# Substitutions in a minibinder against molybdopterin-guanine dinucleotide biosynthesis protein B

The surface this binder covers is made of two exposed β-strands and a neighboring helix rich in leucine and phenylalanine. It belongs to molybdopterin-guanine dinucleotide biosynthesis protein B from Bacillaceae. The binder, 66 residues long, pairs a strand of its own with each of those strands and lays its two helices alongside.

Target sequence: MAVVKPVILQIVGYQNSGKTTFTAKLIERLTNLGIKTTAIKHHGHGGKPDVPEGKDSSRYVMSGAAAAIVEGGGRLVLQAEHEKFSLEDQIQLLAFFHPDVILIEGHKSANYPKLVMVKEMADTILLNKLDNLEAVLYWQEDIKRYIETNMNIPCFSIDDESVVNFIVQLCTK

Starting binder sequence: SMLEVLRAALGRIAEVLEGHPKPVVFTDDPDRGLLTLEVRFPPESEPALAQVAREGQEIIDEAARQ

Modelled complex:
């Protein structure tokens, strides 16, 4: 029986839980291990994408172009109108790259396997709202004790590198 | 539809990039109303990058004329 690819894994958590930073770390680590990695990330407020100098494709789309592709500095960037694409549409588009894994930052209403980031004890209520939990990343020791007492789910400190090995095992089964 | 247009352009991009293990990332930016796809290349791939960008844009432009 062949493993069904891509493996889809959500990284979820409340605002400022560290999910953006962790997702970026995970992309780098999986890629360095030779795992074909794709992701659907959420753009943060106040930040802008690192786009090649003088080649801001958003200017072309906002000026009426249907979509625009720019390149430079070792990057190719395609931009299009956001509201026309569901999460499922984005997954279908990424499938053209034949990924081993699709990492999805956020989208709590979706029901793919999830790694949940918990920064504060009050945030543990999220664990009761979500299905399909694979593991929890915690910031504080009291959260670890809560998870160990109330749940049967692997948990990792945000500083624990072994979570990468756990995720690799999910992506290679 | 725009989905079909992007599938054609991305198919071309994926074909040219076959064998390169670099990450492909969508960034959804609802505040700006944009969906962004980014592909990173090593420096030796720059001529292929420029070609892929031109070919993908041609697919997009042709669809817009329809």
């Amino acid at each position: 029986m062949a493993v069904v690819k891509p493996v889809i894994l959500q990284i979820v958590g409340y605002q400022n839980s560290g999910k953006t930073t962790f997702t970026a770390k995970l992309i780098e680590r999986l890629t360095n291990l030779g795992i074909k990695t794709t992701a659907i990330k959420h753009h943060g407020h106040g930040g802008k994408p690192d786009v090649p100098e003088g080649k801001d494709s958003s200017r072309y789309v906002m000026s009426g172009a249907a979509a625009a592709i720019v390149e430079g500095g070792g990057r190719l960037v395609l931009q299009a109108e956001h509201e026309k694409f569901s999460l499922e549409d984005q997954i279908q588009l990424l499938a053209f790259f034949h990924p081993d894994v699709i990492l999805i930052e956020g989208h709590k209403s979706a029901n793919y396997p999830k790694l949940v980031m918990v920064k504060e004890m009050a945030d543990t209520i999220l664990l009761n709202k979500l299905d399909n939990l694979e593991a929890v990343l915690y910031w504080q020791e009291d959260i670890k004790r809560y998870i160990e007492t109330n749940m049967n789910i692997p948990c990792f400190s945000i500083d624990d590198e072994s979570v990468v090995n756990f995720i690799v095992q999910l992506c290679t089964k | 539809s725009m989905l079909e247009v992007l599938r054609a352009a991305l198919g071309r991009i994926a074909e040219v990039l076959e064998g390169h293990p670099k990450p492909v990332v969508f960034t959804d930016d609802p505040d700006r109303g944009l969906l962004t796809l980014e592909v990173r290349f090593p420096p030796e791939s720059e001529p292929a990058l420029a070609q892929v960008a031109r070919e993908g844009q041609e697919i997009i432009d042709e669809a817009a004329r329809q």

Every structure here is computed, and every effect comes from comparing predictions rather than measurements. Each design is built on the best one so far, the incumbent, and judged against it. Substitutions always refer to the binder.

1. V39L, in the second strand, renders the binder neither more nor less potent in predicted binding. Leucine keeps the backbone hydrogen bond to target L76 and adds side-chain contact with target L76 and F97. There seems to be room for the larger group but little reward for it, and the starting design remains the incumbent.

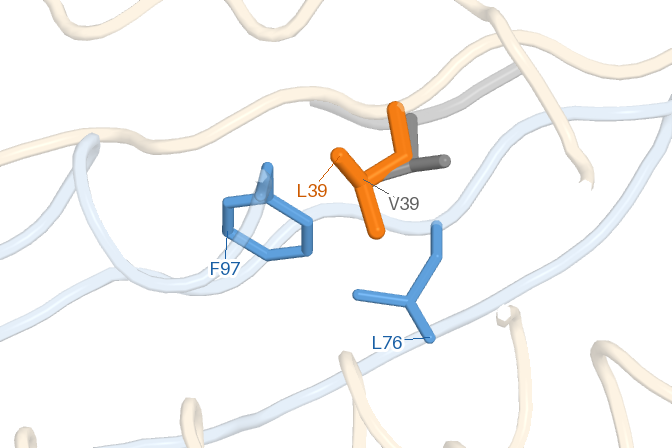
V39L beside target L76 and F97, with the old side chain in gray, the new one in orange and target residues in blue. Dashes in these pictures mark polar contacts in a single prediction; the text goes by what most predictions agree on, which may be fewer bonds.

2. Where T36L is made in the second strand, predicted affinity slips. Threonine hydrogen-bonds to target Q79, whereas leucine only rests against it, while also reaching target P49 and V77. The wider nonpolar contact apparently cannot replace what threonine offers, a hydroxyl on a branched side chain well suited to strands.

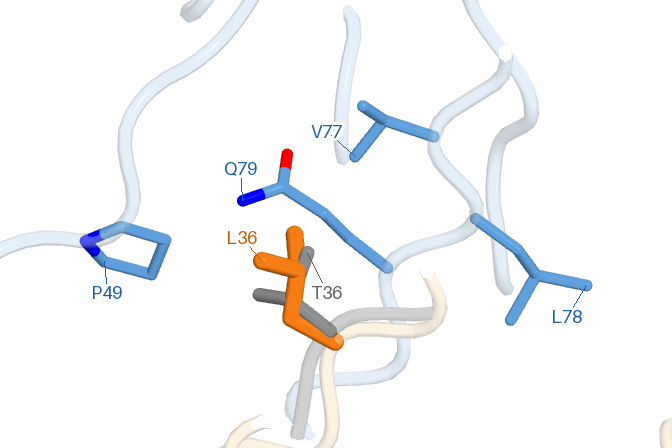
T36L with target P49, V77, L78 and Q79.

3. Binding-wise, the E38M variant is predicted to be unchanged. This second-strand glutamate forms a salt bridge with target R75, and methionine lies against the same arginine instead. Packing may make up for the lost charge pair, or the pair may be worth little. The substitution is not kept.

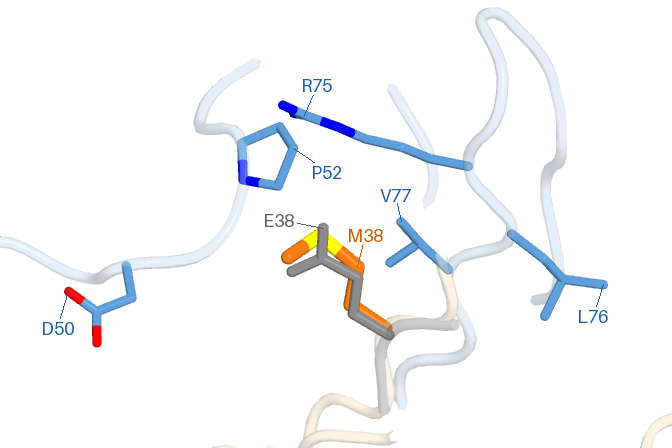
E38M with target D50, P52, R75 and V77.

4. Predicted binding after T36S is worse than that of the incumbent. Serine preserves both the hydrogen bond and the packing with target Q79, so the local contacts do not explain the drop. Taken with T36L, it suggests that the position needs threonine's β-branched shape, perhaps together with its hydroxyl.

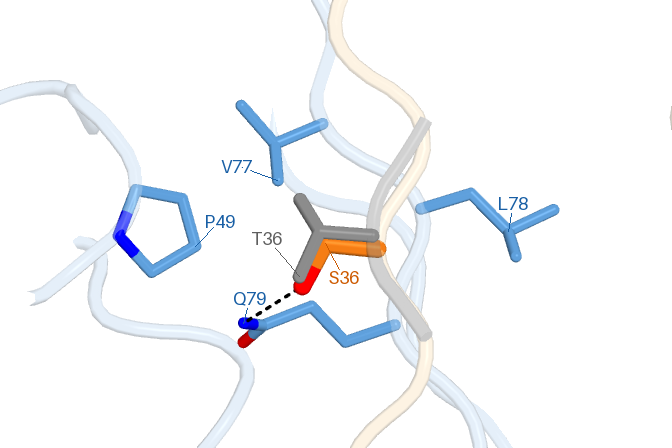
T36S with target P49, V77, L78 and Q79.

5. The computed effect of G33V, A50R and Q57Y on binding, judged against the incumbent, is a reduction. At the start of the second strand, valine keeps the backbone bond to target H82 and adds contact from there through target F85. In the second helix, arginine gains a salt bridge to target E71, but tyrosine gives up glutamine's hydrogen bonds to the backbone of target A67 and I69. That loss is a plausible cost, though the three effects cannot be separated.

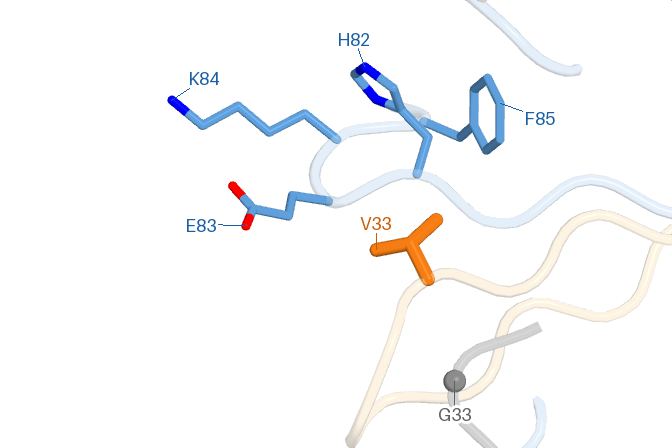
G33V with target H82, E83, K84 and F85, the old binder overlaid on the new pose.

6. Once D28Y, L35S and Q57R are made, the binder is expected to grip the target more loosely than the incumbent does. Both strand positions keep their backbone bonds, but tyrosine loses aspartate's contact with target H82, and serine touches target F85 without reaching H82 and Q90 as leucine does. Arginine trades the bond to target A67 for a salt bridge with E71. Thinner packing around target H82 may be responsible, although no substitution is tested alone.

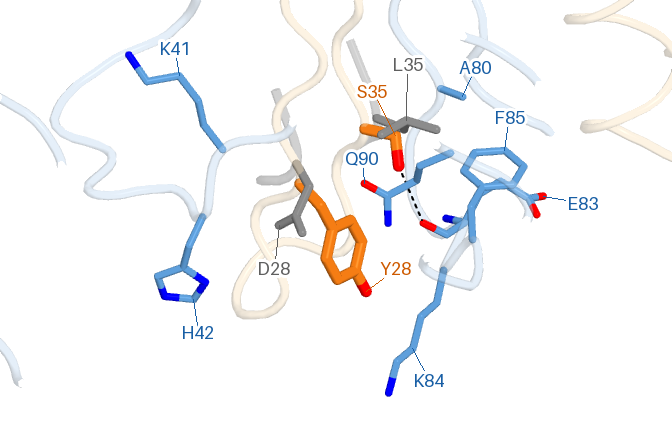
D28Y and L35S with target K41, H42, A80, F85 and Q90.

7. P30E, in the loop between the strands, leaves the modelled binder about as potent at binding as before. Proline sits against target H42, while glutamate only grazes H42 and H82. The proline contact appears dispensable, and the incumbent stays.

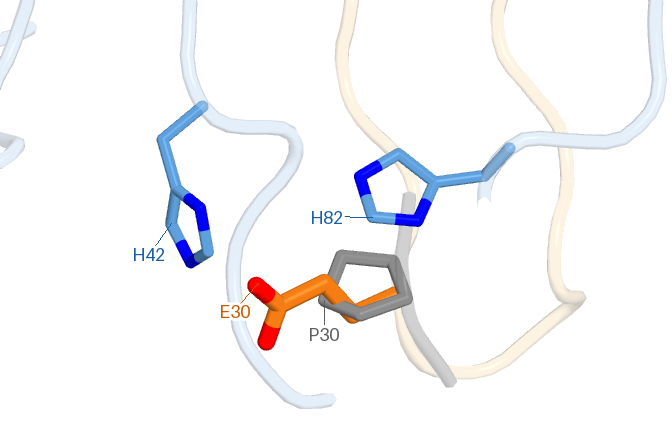
P30E with target H42 and H82.

8. Where G33N is made, predicted affinity is preserved. Asparagine retains glycine's backbone pairing with target H82, adds hydrogen bonds to the backbone of target H82 and E83, and touches E81. New polar bonds often do little more than replace bonds to water, which may be the case here. Glycine is retained.

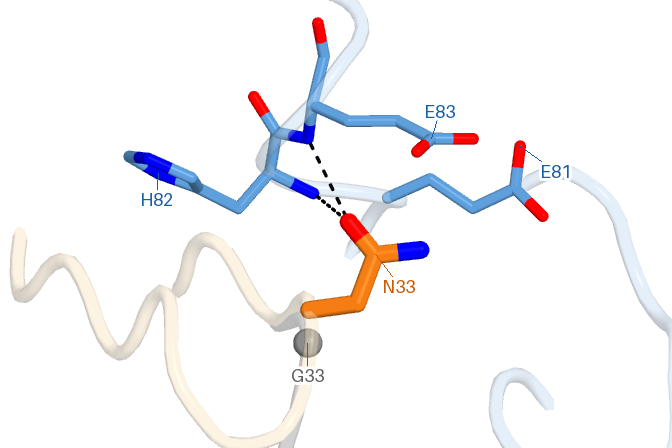
G33N with target E81, H82 and E83.

9. Binding-wise, the variant with L6T, R40P and A53L is predicted to be impaired. In the first helix, threonine loses leucine's contact with target L78, keeping F85 and picking up L93. Proline removes a positive charge from beside target R75, but also most of the contact there, and it generally fits strands poorly. The new leucine in the second helix reaches target L76 as binder L49 loses it. Any of these changes could contribute.

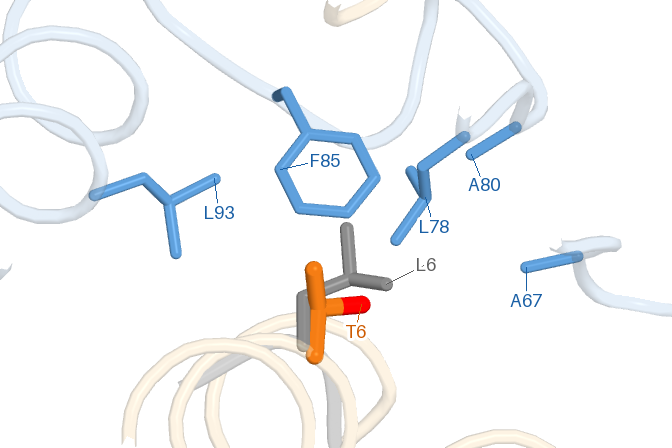
L6T with target A67, L78, A80, F85 and L93.

10. Predicted binding after L37K is far worse than that of the incumbent. The original leucine lies mid-way along the second strand, its backbone paired with target L78. The lysine variant cannot be placed reliably on the target, so its contacts are unknown. A reasonable inference is that a charge is very costly near the nonpolar target residues L78 and F97.

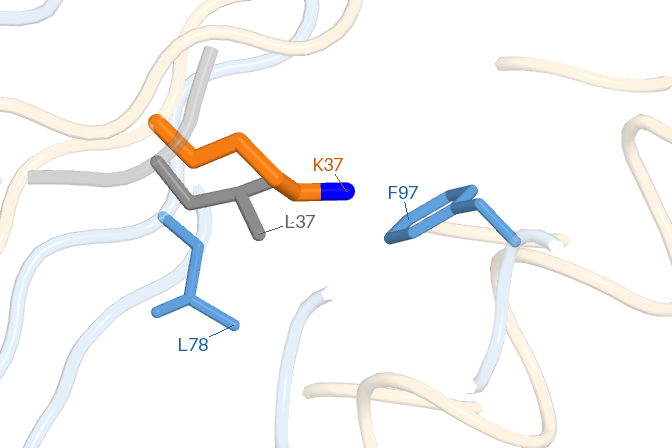
L37K with target L78 and F97.

11. The modelled effect of L49M on binding is neutral. Leucine and methionine both reach from the second helix to target L76. One flexible nonpolar side chain seems to serve as well as the other, and the starting design is still the incumbent.

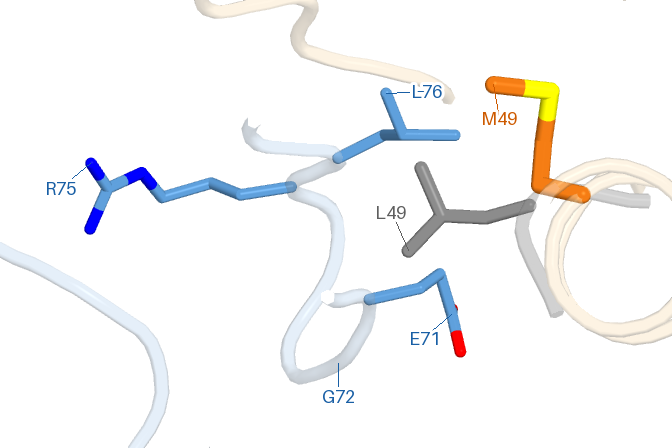
L49M with target E71, G72, R75 and L76.

12. Once V25R, D31E and E38Y are made, the binder is predicted to hold the target more loosely. Arginine in the first strand exchanges contact with target K41 for a salt bridge to D50, and the loop glutamate hydrogen-bonds to target H45. Tyrosine drops the salt bridge with target R75 and leans on V77. Since E38M loses that bridge harmlessly, its absence alone is an unlikely explanation, and the cause stays unclear.

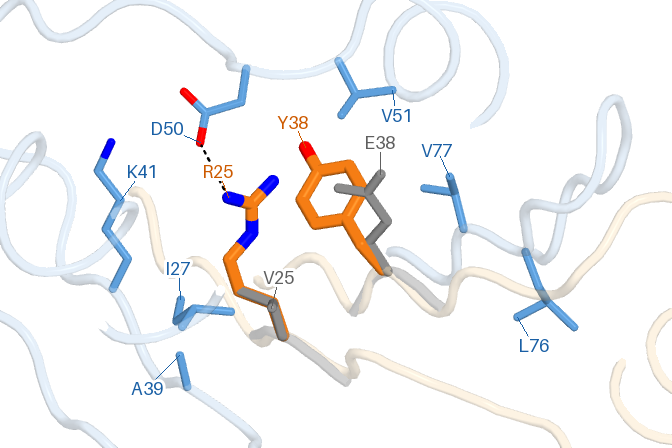
E38Y and V25R with target A39, K41, D50 and V77.

13. F26L, in the first strand, renders the binder more potent in predicted binding. Leucine keeps the backbone bonds to target A39 and K41 and the packing against target Q90, L93 and L94, losing only I40. Elsewhere, binder V24 now meets target T38 and binder L37 meets target F97. The smaller side chain may let the strands settle more comfortably. This design becomes the incumbent.

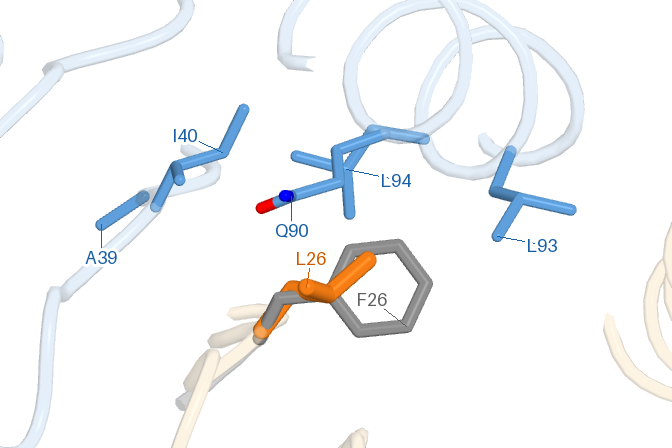
F26L with target A39, I40, Q90, L93 and L94.

14. Where P23H is made, in the loop before the first strand, computed affinity climbs. Proline touches target I27, while histidine spans both I27 and T31 on the same target helix. Binder E18 also gains a hydrogen bond to target H98, so the benefit could be local or could reflect small shifts elsewhere. P23H joins F26L in the incumbent.

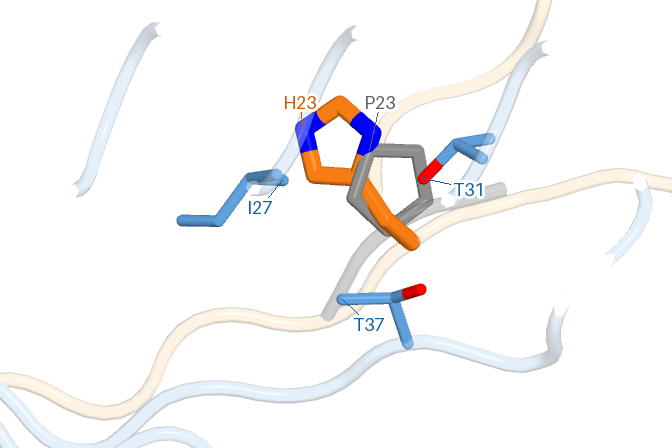
P23H with target I27, T31 and T37.

15. Binding-wise, the variant with L10I, H23P and F41V is predicted to be improved. In the first helix, isoleucine contacts target L93 and F97, where the incumbent's leucine reaches only L93. The restored proline touches target T31 but not I27. Valine, just past the second strand, keeps the backbone bond to target G74 and now nestles against it. A better fit at either nonpolar site could explain the gain, but none of the three can be credited alone. All are carried forward.

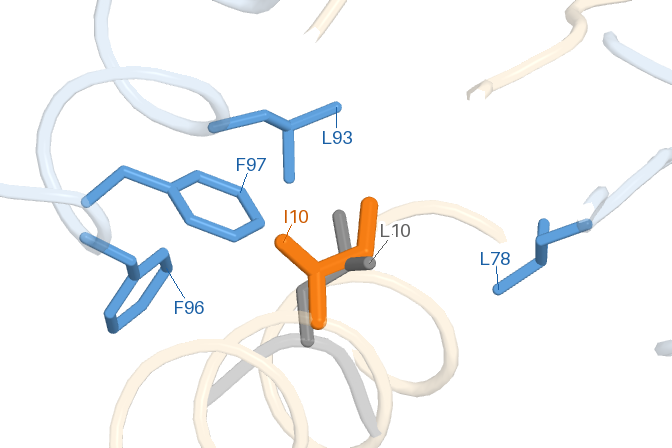
L10I with target L78, L93, F96 and F97.

16. Computed binding after V24W is worse than that of the incumbent. At the start of the first strand, valine pairs with the backbone of target T37 and A39 and fits against T38, L94 and F97. Tryptophan loses the T37 bond and the L94 contact. That bond also disappears in designs that fare no worse, so the ring's bulk is the likelier problem.

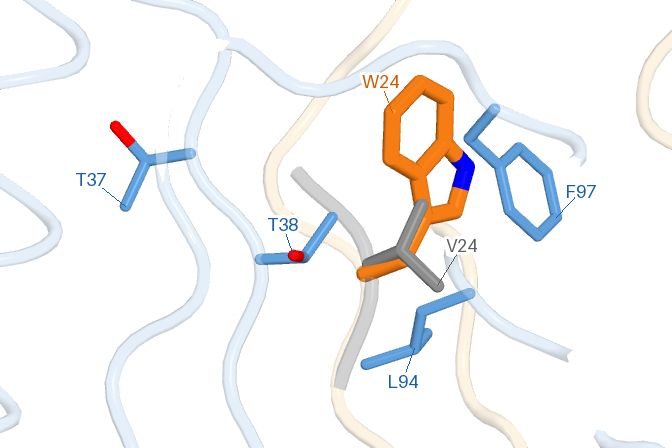
V24W with target T37, T38, L94 and F97.

17. The predicted effect of I10N on binding is a reduction. Asparagine hydrogen-bonds to the backbone of target L93 and touches F96 and F97, but it loses isoleucine's packing on L93. Burying an amide among these nonpolar side chains probably costs more than the bond repays. Isoleucine stays.

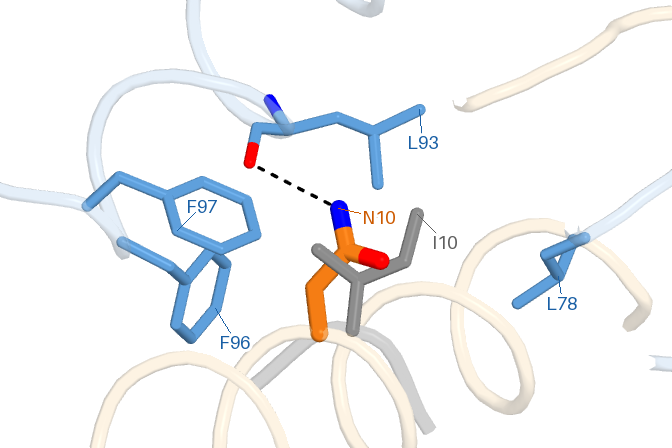
I10N with target L78, L93, F96 and F97.

18. Once P23I, L34Y and L37V are made, the binder is expected to grip about as tightly as the incumbent does. Isoleucine moves the loop's contact from target T31 to I27, and tyrosine in the second strand covers target Q79 and E81 just as leucine does. Valine keeps the backbone pairing with target L78 but no longer reaches F97. The substitutions may each be mild or may offset one another, and none is kept.

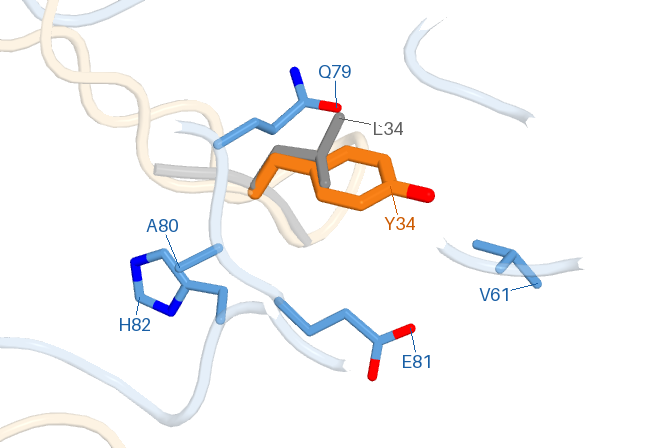
L34Y with target V61, Q79, E81 and H82.

19. E46Q, in the second helix, makes the binder neither more nor less potent in modelled binding. Both side chains rest on target G74, which suggests that the charge matters little. Binder T36 also loses its hydrogen bond to target Q79 at no net cost, a further hint that this bond is not all threonine supplies. The incumbent stands.

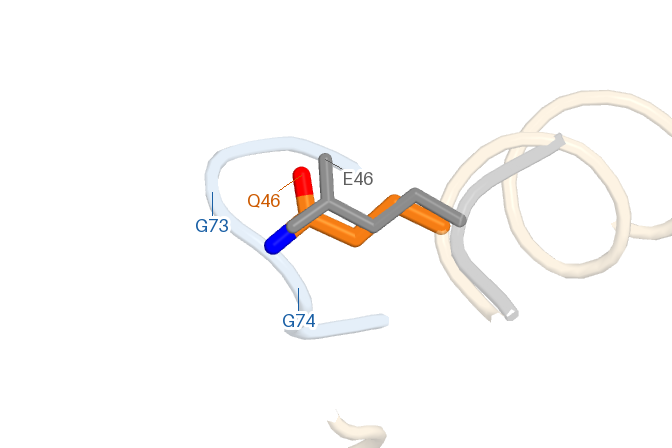
E46Q with target G73 and G74.

The best of the series is design 15, which is predicted to bind far better than the start. It carries L10I, F26L and F41V, with position 23 back at proline.

Final binder sequence: SMLEVLRAAIGRIAEVLEGHPKPVVLTDDPDRGLLTLEVRVPPESEPALAQVAREGQEIIDEAARQ

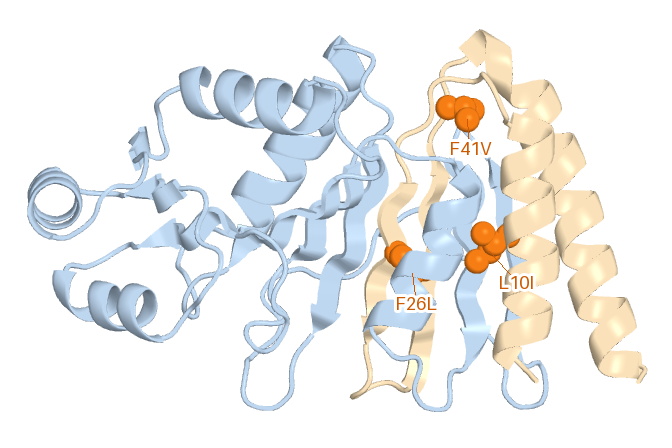
The whole final complex, with the target in pale blue, the binder in pale orange and the side chains changed by L10I, F26L and F41V as orange spheres.

The predictions favor a binder that pairs backbone to backbone with both target strands. Binder positions 24, 26 and 28 run along target T37 to H43, and positions 33, 35, 37, 39 and 41 run along target H82 back to G74. Around target L93, L94 and F97, they favor aliphatic side chains of moderate size: isoleucine at binder position 10, valine at 24, and leucine at 26 and 37. Threonine is preferred at 36, opposite target Q79. Binder L6, L35, V41 and Q57 are sensible to keep, though the evidence for them comes only from combined substitutions. Positions 30, 33, 38, 39, 46 and 49 each accept at least one alternative.

What the predictions disfavor most is lysine at binder position 37. They also count against a polar side chain at 10, large aromatic rings at 24 and 26, and leucine or serine at 36. Extra salt bridges and hydrogen bonds bring no dependable gain on this surface, where intact strand pairing and well-sized nonpolar side chains appear to matter more.